# Nanobody design review: MopA

The target is the bacterial molybdenum-pterin-binding protein MopA.

Target sequence: MDIKFELRYKIWLDRNGKAFGDGPLELLKNIEKNGSLSKAAKEMNMSYSQAWNLLNTIEKRLGIKLVVSKAGGENGGGSEVTDEAKALMKKYEEFREKVDNSLCSIFNEIFN

Starting nanobody, numbered sequentially rather than by an antibody scheme: QVQLVESGGGLVQAGGSLRLSCAASGFSIRFADKAWYRQAPGKEREWVAAIKGFSGRIKYADSVKGRFTISRDNAKNTVYLQMNSLKPEDTAVYYCYVFRSQDYWGQGTQVTVSA

Here is the predicted structure of the unmutated complex.
């Protein structure tokens, strides 16, 4: 076959609408890194209210809290990713890794 | 905003080496698909090397296998292309490419390999 394709795809987890995916994963990783929803949103070229609305929506769909406010202290107030969120993030990363490997193998078998 | 900035291009003699860097800002490259492309004068842009964002699977064009190595450093948010045993036909503008929901391209860095 002379035609050369590149594989592209999108995947998300649904629970009464999109409840988790690559975007939410990246936002949560940025919150872990920065300790701040505002800084995390900025790094993703999102407004604070876009990031807050995304989190609020998926928290409602999941039925769990992903981010909580951290009261002021030595570093001031901020945002913290919950243990429930970290567990979901780890599972989602493992899932996506396995999907990438499987889809690449299937794609190569059929088209290369 | 997302920005990709290439560096490390230049003039080198055949058989030499160069290391290209692509620094990303505006998002983490950790989960993005990452690639290098090149475009020689009067030619179409062609794919060179890629890393899948989640699996880390790496693929090379046949013309560069064994000579080029793509890598990334998530902590520095940077993609690299180590180019060894360079040939005059490797002369091109090299572009960093990232896919995360949409395509992002760098401005390019010139690589010139003299005979």
């Amino acid at each position: 076959m002379d035609i050369k394709f590149e594989l592209r795809y999108k995947i998300w987890l649904d629970r009464n609408g999109k409840a988790f995916g690559d975007g939410p994963l990246e936002l949560l990783k940025n919150i872990e890194k920065n300790g701040s929803l505002s800084k995390a949103a900025k790094e993703m070229n999102m407004s604070y209210s876009q990031a807050w609305n995304l989190l609020n929506t998926i928290e409602k769909r999941l039925g769990i809290k992903l981010v909580v406010s951290k009261a002021g202290g030595e570093n001031g107030g901020g945002s913290e990713v919950t243990d429930e969120a970290k567990a979901l993030m780890k599972k989602y990363e493992e899932f996506r890794e396995k999907v990438d490997n499987s889809l690449c193998s299937i794609f190569n078998e059929i088209f290369n | 905003q997302v920005q990709l900035v290439e560096s490390g291009g230049g003039l080198v003699q055949a058989g030499g080496s160069l290391r290209l860097s692509c620094a990303a800002s505006g998002f983490s490259i950790r989960f993005a698909d990452k690639a290098w492309y090149r475009q020689a004068p009067g030619k179409e842009r062609e794919w060179v090397a890629a890393i899948k964002g989640f699996s880390g699977r790496i693929k090379y064009a046949d013309s560069v296998k064994g000579r080029f190595t793509i890598s990334r450093d998530n902590a520095k948010n940077t993609v690299y292309l180590q180019m060894n045993s360079l040939k005059p036909e490797d002369t091109a503008v090299y572009y960093c490419y990232v896919f995360r929901s949409q395509d992002y391209w760098g401005q390019g860095t010139q690589v010139t390999v003299s005979a």

All structures and binding effects described here are predicted by computation, and none has been measured.

## CDR1 and CDR2 against the target's helices

Trial 1, G26K+S28K, scores below the starting design. In CDR1, G26 grazes target E43, M44 and N45, while S28 makes a backbone hydrogen bond to target E26. Lysines might seem suited to these acidic neighbors, but the variant has no reliable pose to explain the loss.

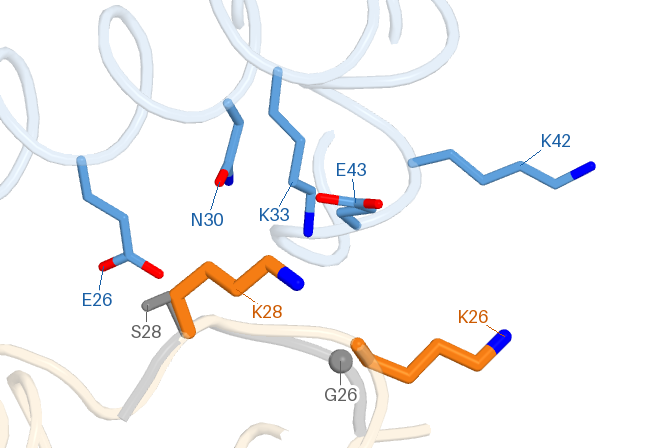
S28K and G26K overlaid on the earlier pose near target E26, N30 and E43, with old side chains gray, new ones orange and target residues blue. Here and below, any dashes link polar atoms that lie close in one sampled model; the text counts only contacts that most of the models share.

Trial 2 makes F27N+K52N+S55A+R100H, and predicted affinity is lower. Originally, binder F27 and S55 hydrogen-bond through their backbones to target E43 and D100, K52 rests against target C104, and R100 forms a salt bridge with target E26. The new contacts are uncertain, though removing two positive charges plausibly hurts on this acid-rich surface.

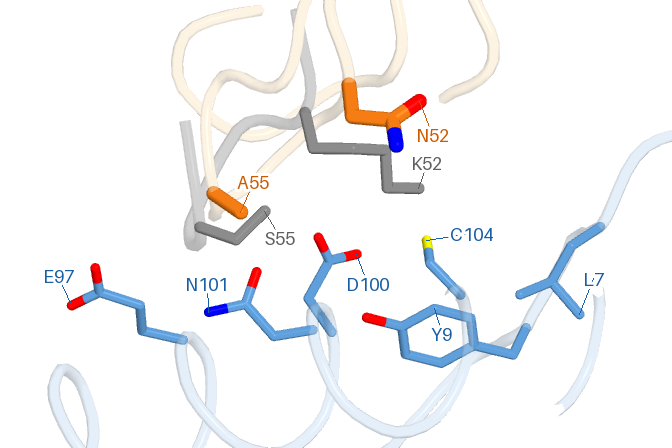
S55A and K52N beside target L7, D100, N101 and C104.

In trial 3, F27E+F54P is computed to be unfavorable. Binder F54 lies against target D22, L25 and R96, with a backbone hydrogen bond to D100. Proline has neither the ring nor a backbone NH, and the new glutamate could repel target E43. Both explanations are inferences, since the variant cannot be placed confidently.

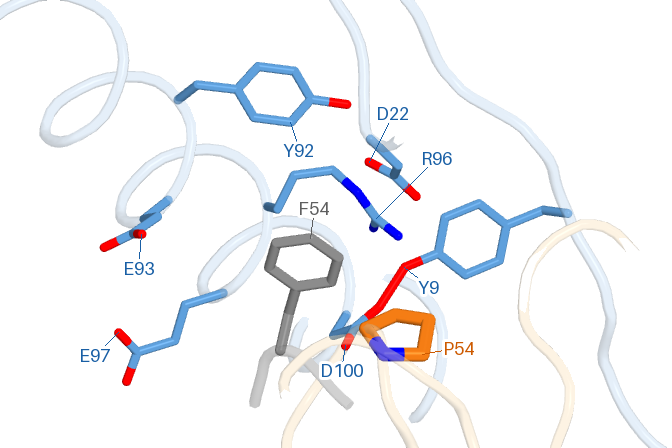
F54P overlaid on the earlier pose, near target D22, R96 and D100.

## Around target E6, R8 and D100

Trial 4, G53P+Y97R, brings a predicted gain and becomes the best design so far. Binder position 97 trades a hydrogen bond to target R8 for a salt bridge with E6, although its charge now sits near R8. Binder Y37 gains a hydrogen bond to target E6, and F31 settles against target E26. P53 only brushes target D100, as glycine did, but may stiffen CDR2. Neither mutation can be credited alone.

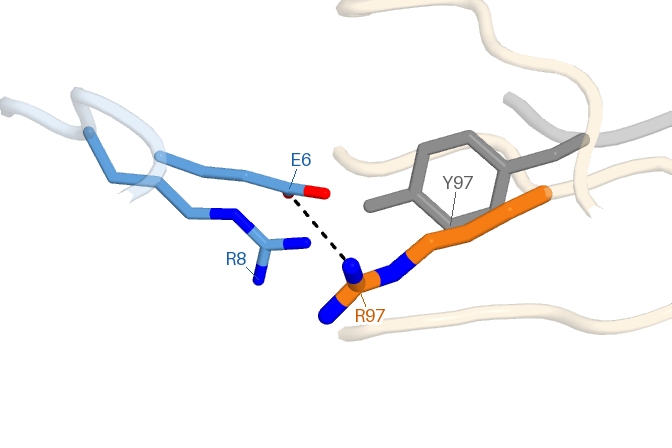
Y97R beside target E6 and R8.

Trial 5 adds S28L+K52R and scores far above the best design so far, so both mutations carry forward. Where binder K52 simply touched target C104, R52 also forms a salt bridge with D100, packs against it and hydrogen-bonds to the L7 backbone. Binder L28 keeps serine's contacts with target E26. Nearby, binder F54 and S55 lose their backbone bonds to target D100, while S55 gains a side-chain bond to it and contact with target N101. Binder Y37 loses its bond to target E6. Arginine's broad guanidinium group, able to engage several partners at once, is the likelier contributor, though it is not tested alone.

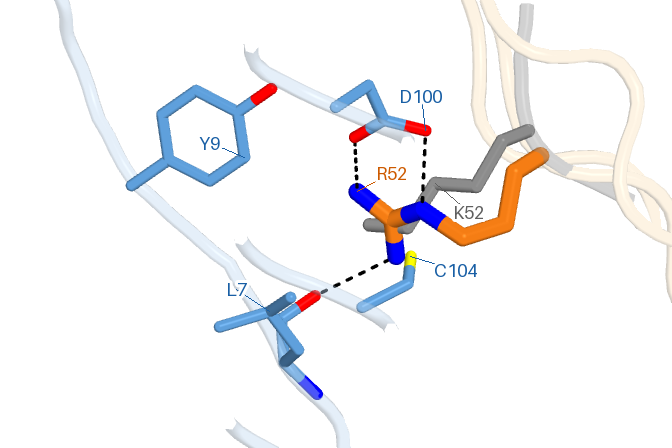
K52R among target L7, Y9, D100 and C104.

Trial 6, D33N+S101N, gives a large predicted loss. Binder D33 forms a salt bridge with target R8, whereas S101 has no lasting target contact. The variant has no dependable pose. One possibility is that D33 offsets the repulsion between binder R97 and target R8, which a neutral amide would do poorly.

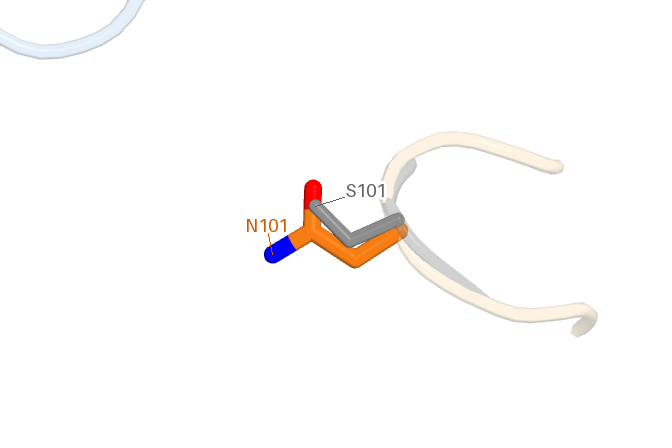
S101N overlaid on the earlier pose, with no target residue close enough to draw.

With D33W+F54R+R57H+R100K in trial 7, predicted affinity is much lower. The nanobody docks differently: W33 meets target E26 instead of R8, and K100 pairs with target E97 instead of E26. Binder R54 forms salt bridges with target D22 and D100 and a backbone bond with Y9, but lies near the positive R96. Binder H57 loses arginine's hydrogen bonds to target N101 and S105 and its contact with C104. The new salt bridges apparently cannot repay what is lost.

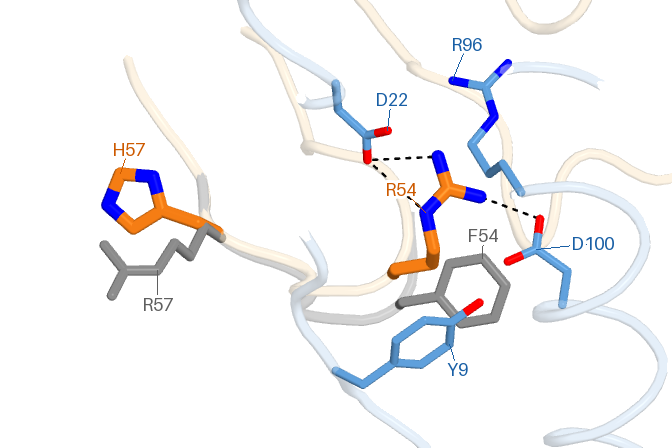
F54R and R57H, with the old binder overlaid on the new pose, near target Y9, D22, R96 and D100.

Trial 8, R52F+R97K, is predicted to be very harmful. Binder F52 holds none of arginine's contacts with target L7, D100 and C104. K97 loses the salt bridge to target E6 yet stays near R8, keeping the repulsion without the attraction. Binder S55 and R57 also lose contacts with target N101 and S105, respectively, although F54 gains one with target E93.

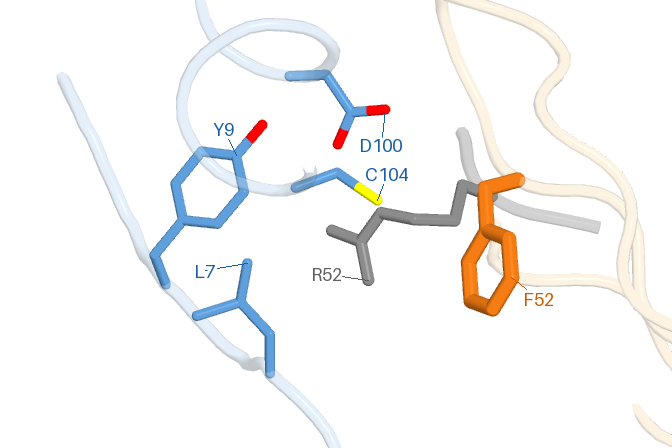
R52F among target L7, Y9, D100 and C104.

In trial 9, D33I+R52S+S55H+R97L scores far below the best design so far. The mutations remove the side chains that form salt bridges with target R8, D100 and E6, and put a bulky ring where binder S55 hydrogen-bonds to D100. No trustworthy pose emerges, plausibly because so much polar pairing disappears together.

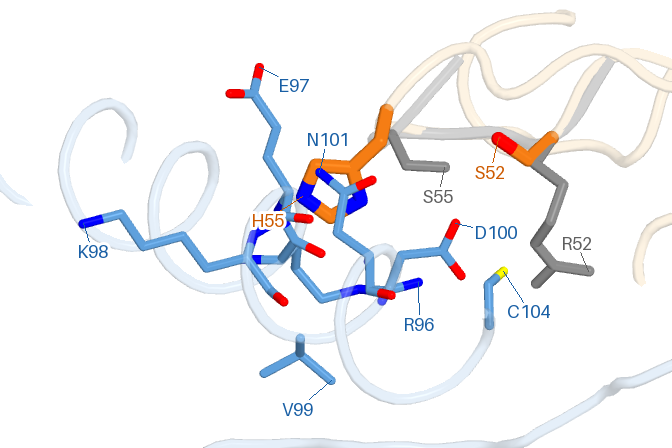
S55H and R52S overlaid on the earlier pose, near target D100, N101 and C104.

## CDR3 at target R8, and the neighboring loops

Trial 10, D33E+F99E, is a predicted loss. Binder E99 keeps phenylalanine's contact with target R8 and adds a salt bridge. However, the longer E33 loses its own bridge to R8 and lies near the negative target E6, while binder R52 stops packing against target D100. The pairing with R8 seems merely to move, at the price of new repulsion.

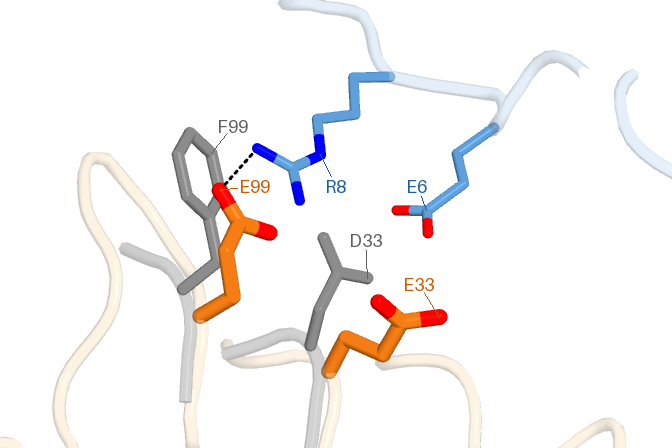
F99E and D33E beside target E6 and R8.

Trial 11, R30T+F99S, leaves predicted affinity about the same and is not kept. Binder T30 gives up both contact with target K29 and the like-charge approach to it. S99 replaces packing against target R8 with a hydrogen bond. Either each exchange is roughly even or their effects cancel.

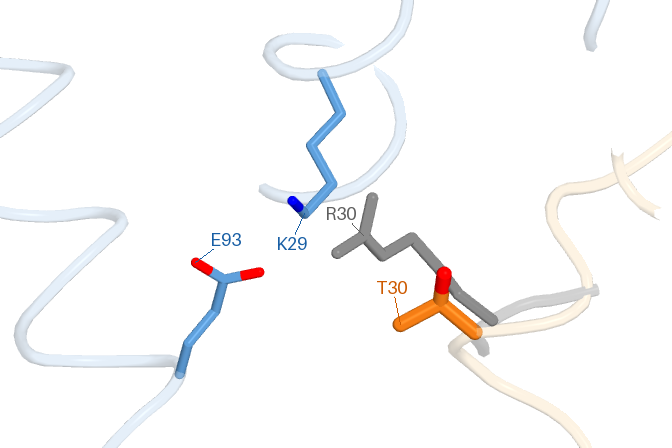
R30T near target K29 and E93.

Trial 12 tries R57T+F99N, which is computed to be unfavorable. Binder R57 hydrogen-bonds to target N101 and S105 and lies against C104, whereas the short threonine only skims N101. Binder N99 keeps contact with target R8 and adds a hydrogen bond, but R52 loses its packing against target D100. The lost reach at position 57 is the likelier cause.

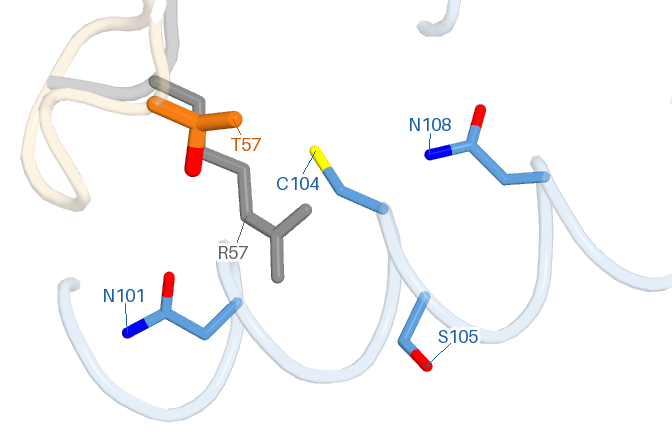
R57T near target N101, C104, S105 and N108.

For trial 13, P53V+F99H, the predicted loss is large. Binder V53 grazes target D100 just as proline does, and H99 stays against target R8 with an added hydrogen bond. Only the packing of binder R52 against D100 disappears, so the contacts do not explain the size of the drop. Proline may matter through loop shape.

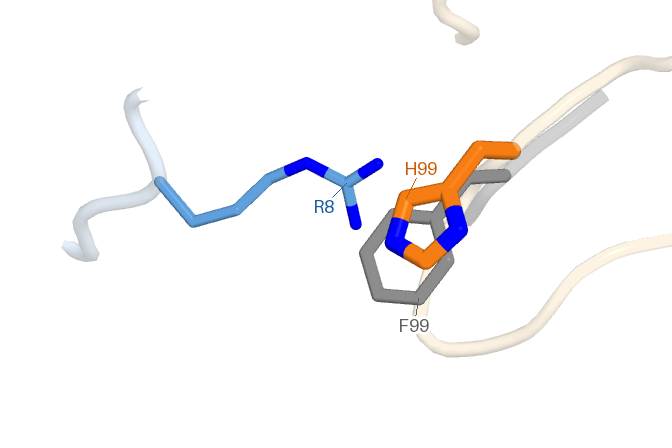
F99H beside target R8.

Trial 14, P53W+F99Y, scores far below the best design so far. Binder W53 reaches target D22, and Y99 preserves the packing against target R8. Binder Y37 and F54 gain contacts with target E6 and E93, but in CDR1, L28 loses its hold on target E26 and F31 leaves target L25. A bulky replacement for proline may disturb how the adjacent loops sit.

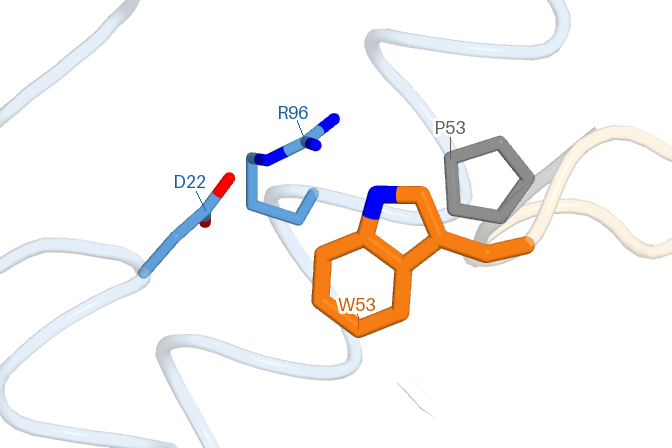
P53W near target D22 and R96.

## CDR1 and the surroundings of target R8

Trial 15 combines R30T+D33N+I58T+R97Y, is predicted to be helpful, and becomes the best design so far. Salt bridges to target R8 and E6 disappear, leaving binder N33 against R8 and Y97 just touching it. In exchange, the binder no longer holds R30 near target K29 or R97 near target R8. Position 58 has no steady contact before or after, and binder F54 and S55 lose packing against target D22 and N101. Relief of repulsion may outweigh these losses. D33N also appears in trial 6, where R97 remains, which suggests that the acid becomes dispensable once that arginine goes.

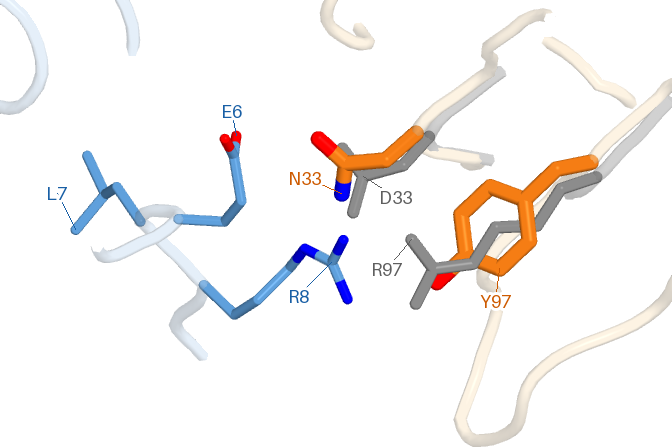
R97Y and D33N beside target E6, L7 and R8.

Trial 16, F27L+F99D, is predicted to be about neutral and is not carried forward. Binder D99 swaps packing against target R8 for a salt bridge, while L27 loses faint contacts with target E26 and E43. Backbone bonds from binder Q1 to target N45 and from L28 to target E26 disappear, as does R52's packing against target D100, perhaps offsetting the new bridge.

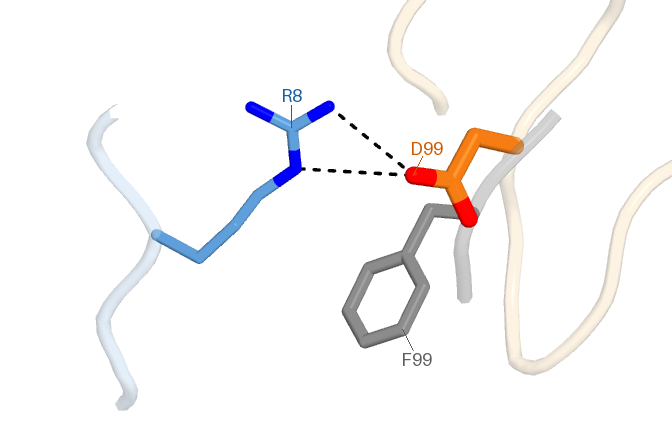
F99D beside target R8.

In trial 17, L28N+N33W+K59Y+Y97R is computed to be strongly unfavorable. Binder N28 hydrogen-bonds to target N30 but abandons E26 and K29, while W33 stays against target R8. Binder Y59 loses lysine's salt bridge with target E6, and R97 finds no steady partner this time. Binder F54 replaces F31 against target D22, and R52 loses packing against target D100. The loss cannot be assigned to one mutation.

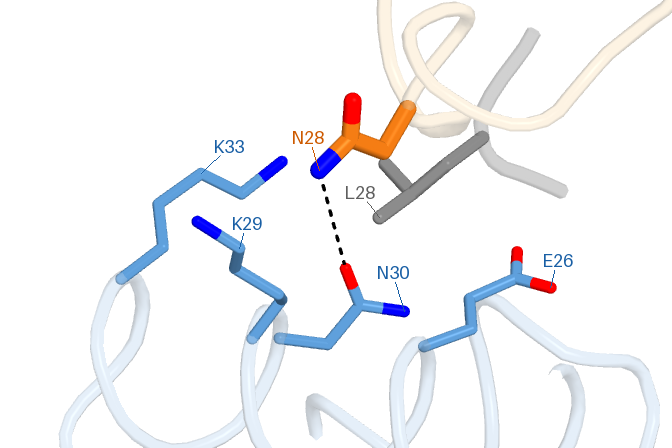
L28N near target E26, K29, N30 and K33.

## The whole interface

The best design overall comes from trial 15 and scores far above the start, with a confidently predicted interface. It carries S28L+R30T+D33N+K52R+G53P+I58T, with position 97 back to tyrosine.

Final sequence: QVQLVESGGGLVQAGGSLRLSCAASGFLITFANKAWYRQAPGKEREWVAAIRPFSGRTKYADSVKGRFTISRDNAKNTVYLQMNSLKPEDTAVYYCYVFRSQDYWGQGTQVTVSA

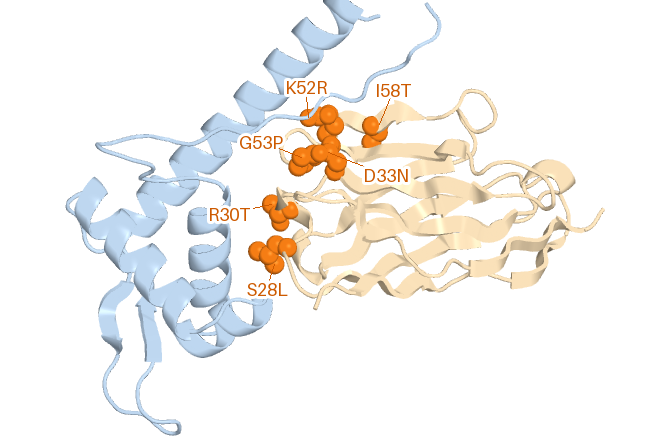
The final complex, with the target pale blue, the binder pale orange and side chains that differ from the start as orange spheres.

The predictions favor a CDR2 with long, positive hydrogen-bond donors: R52 at target L7, D100 and C104, and R57 at target N101 and S105. Between them, the favored designs keep proline at 53, an aromatic F54 against target L25 and R96, and a small, polar S55 at target D100. In CDR1, hydrophobic L28 and F31 cover the target helix around E26 and K29. Positive binder residues R100 and K59 pair with target E26 and E6.

Binder position 99 appears more tolerant, with phenylalanine, serine and aspartate all found in comparably scoring designs. The predictions argue against replacing R52, P53 or R57, and suggest avoiding uncompensated positive charge near target R8 or an acid near target E6. Because every trial changes several residues, these preferences for individual positions remain inferences.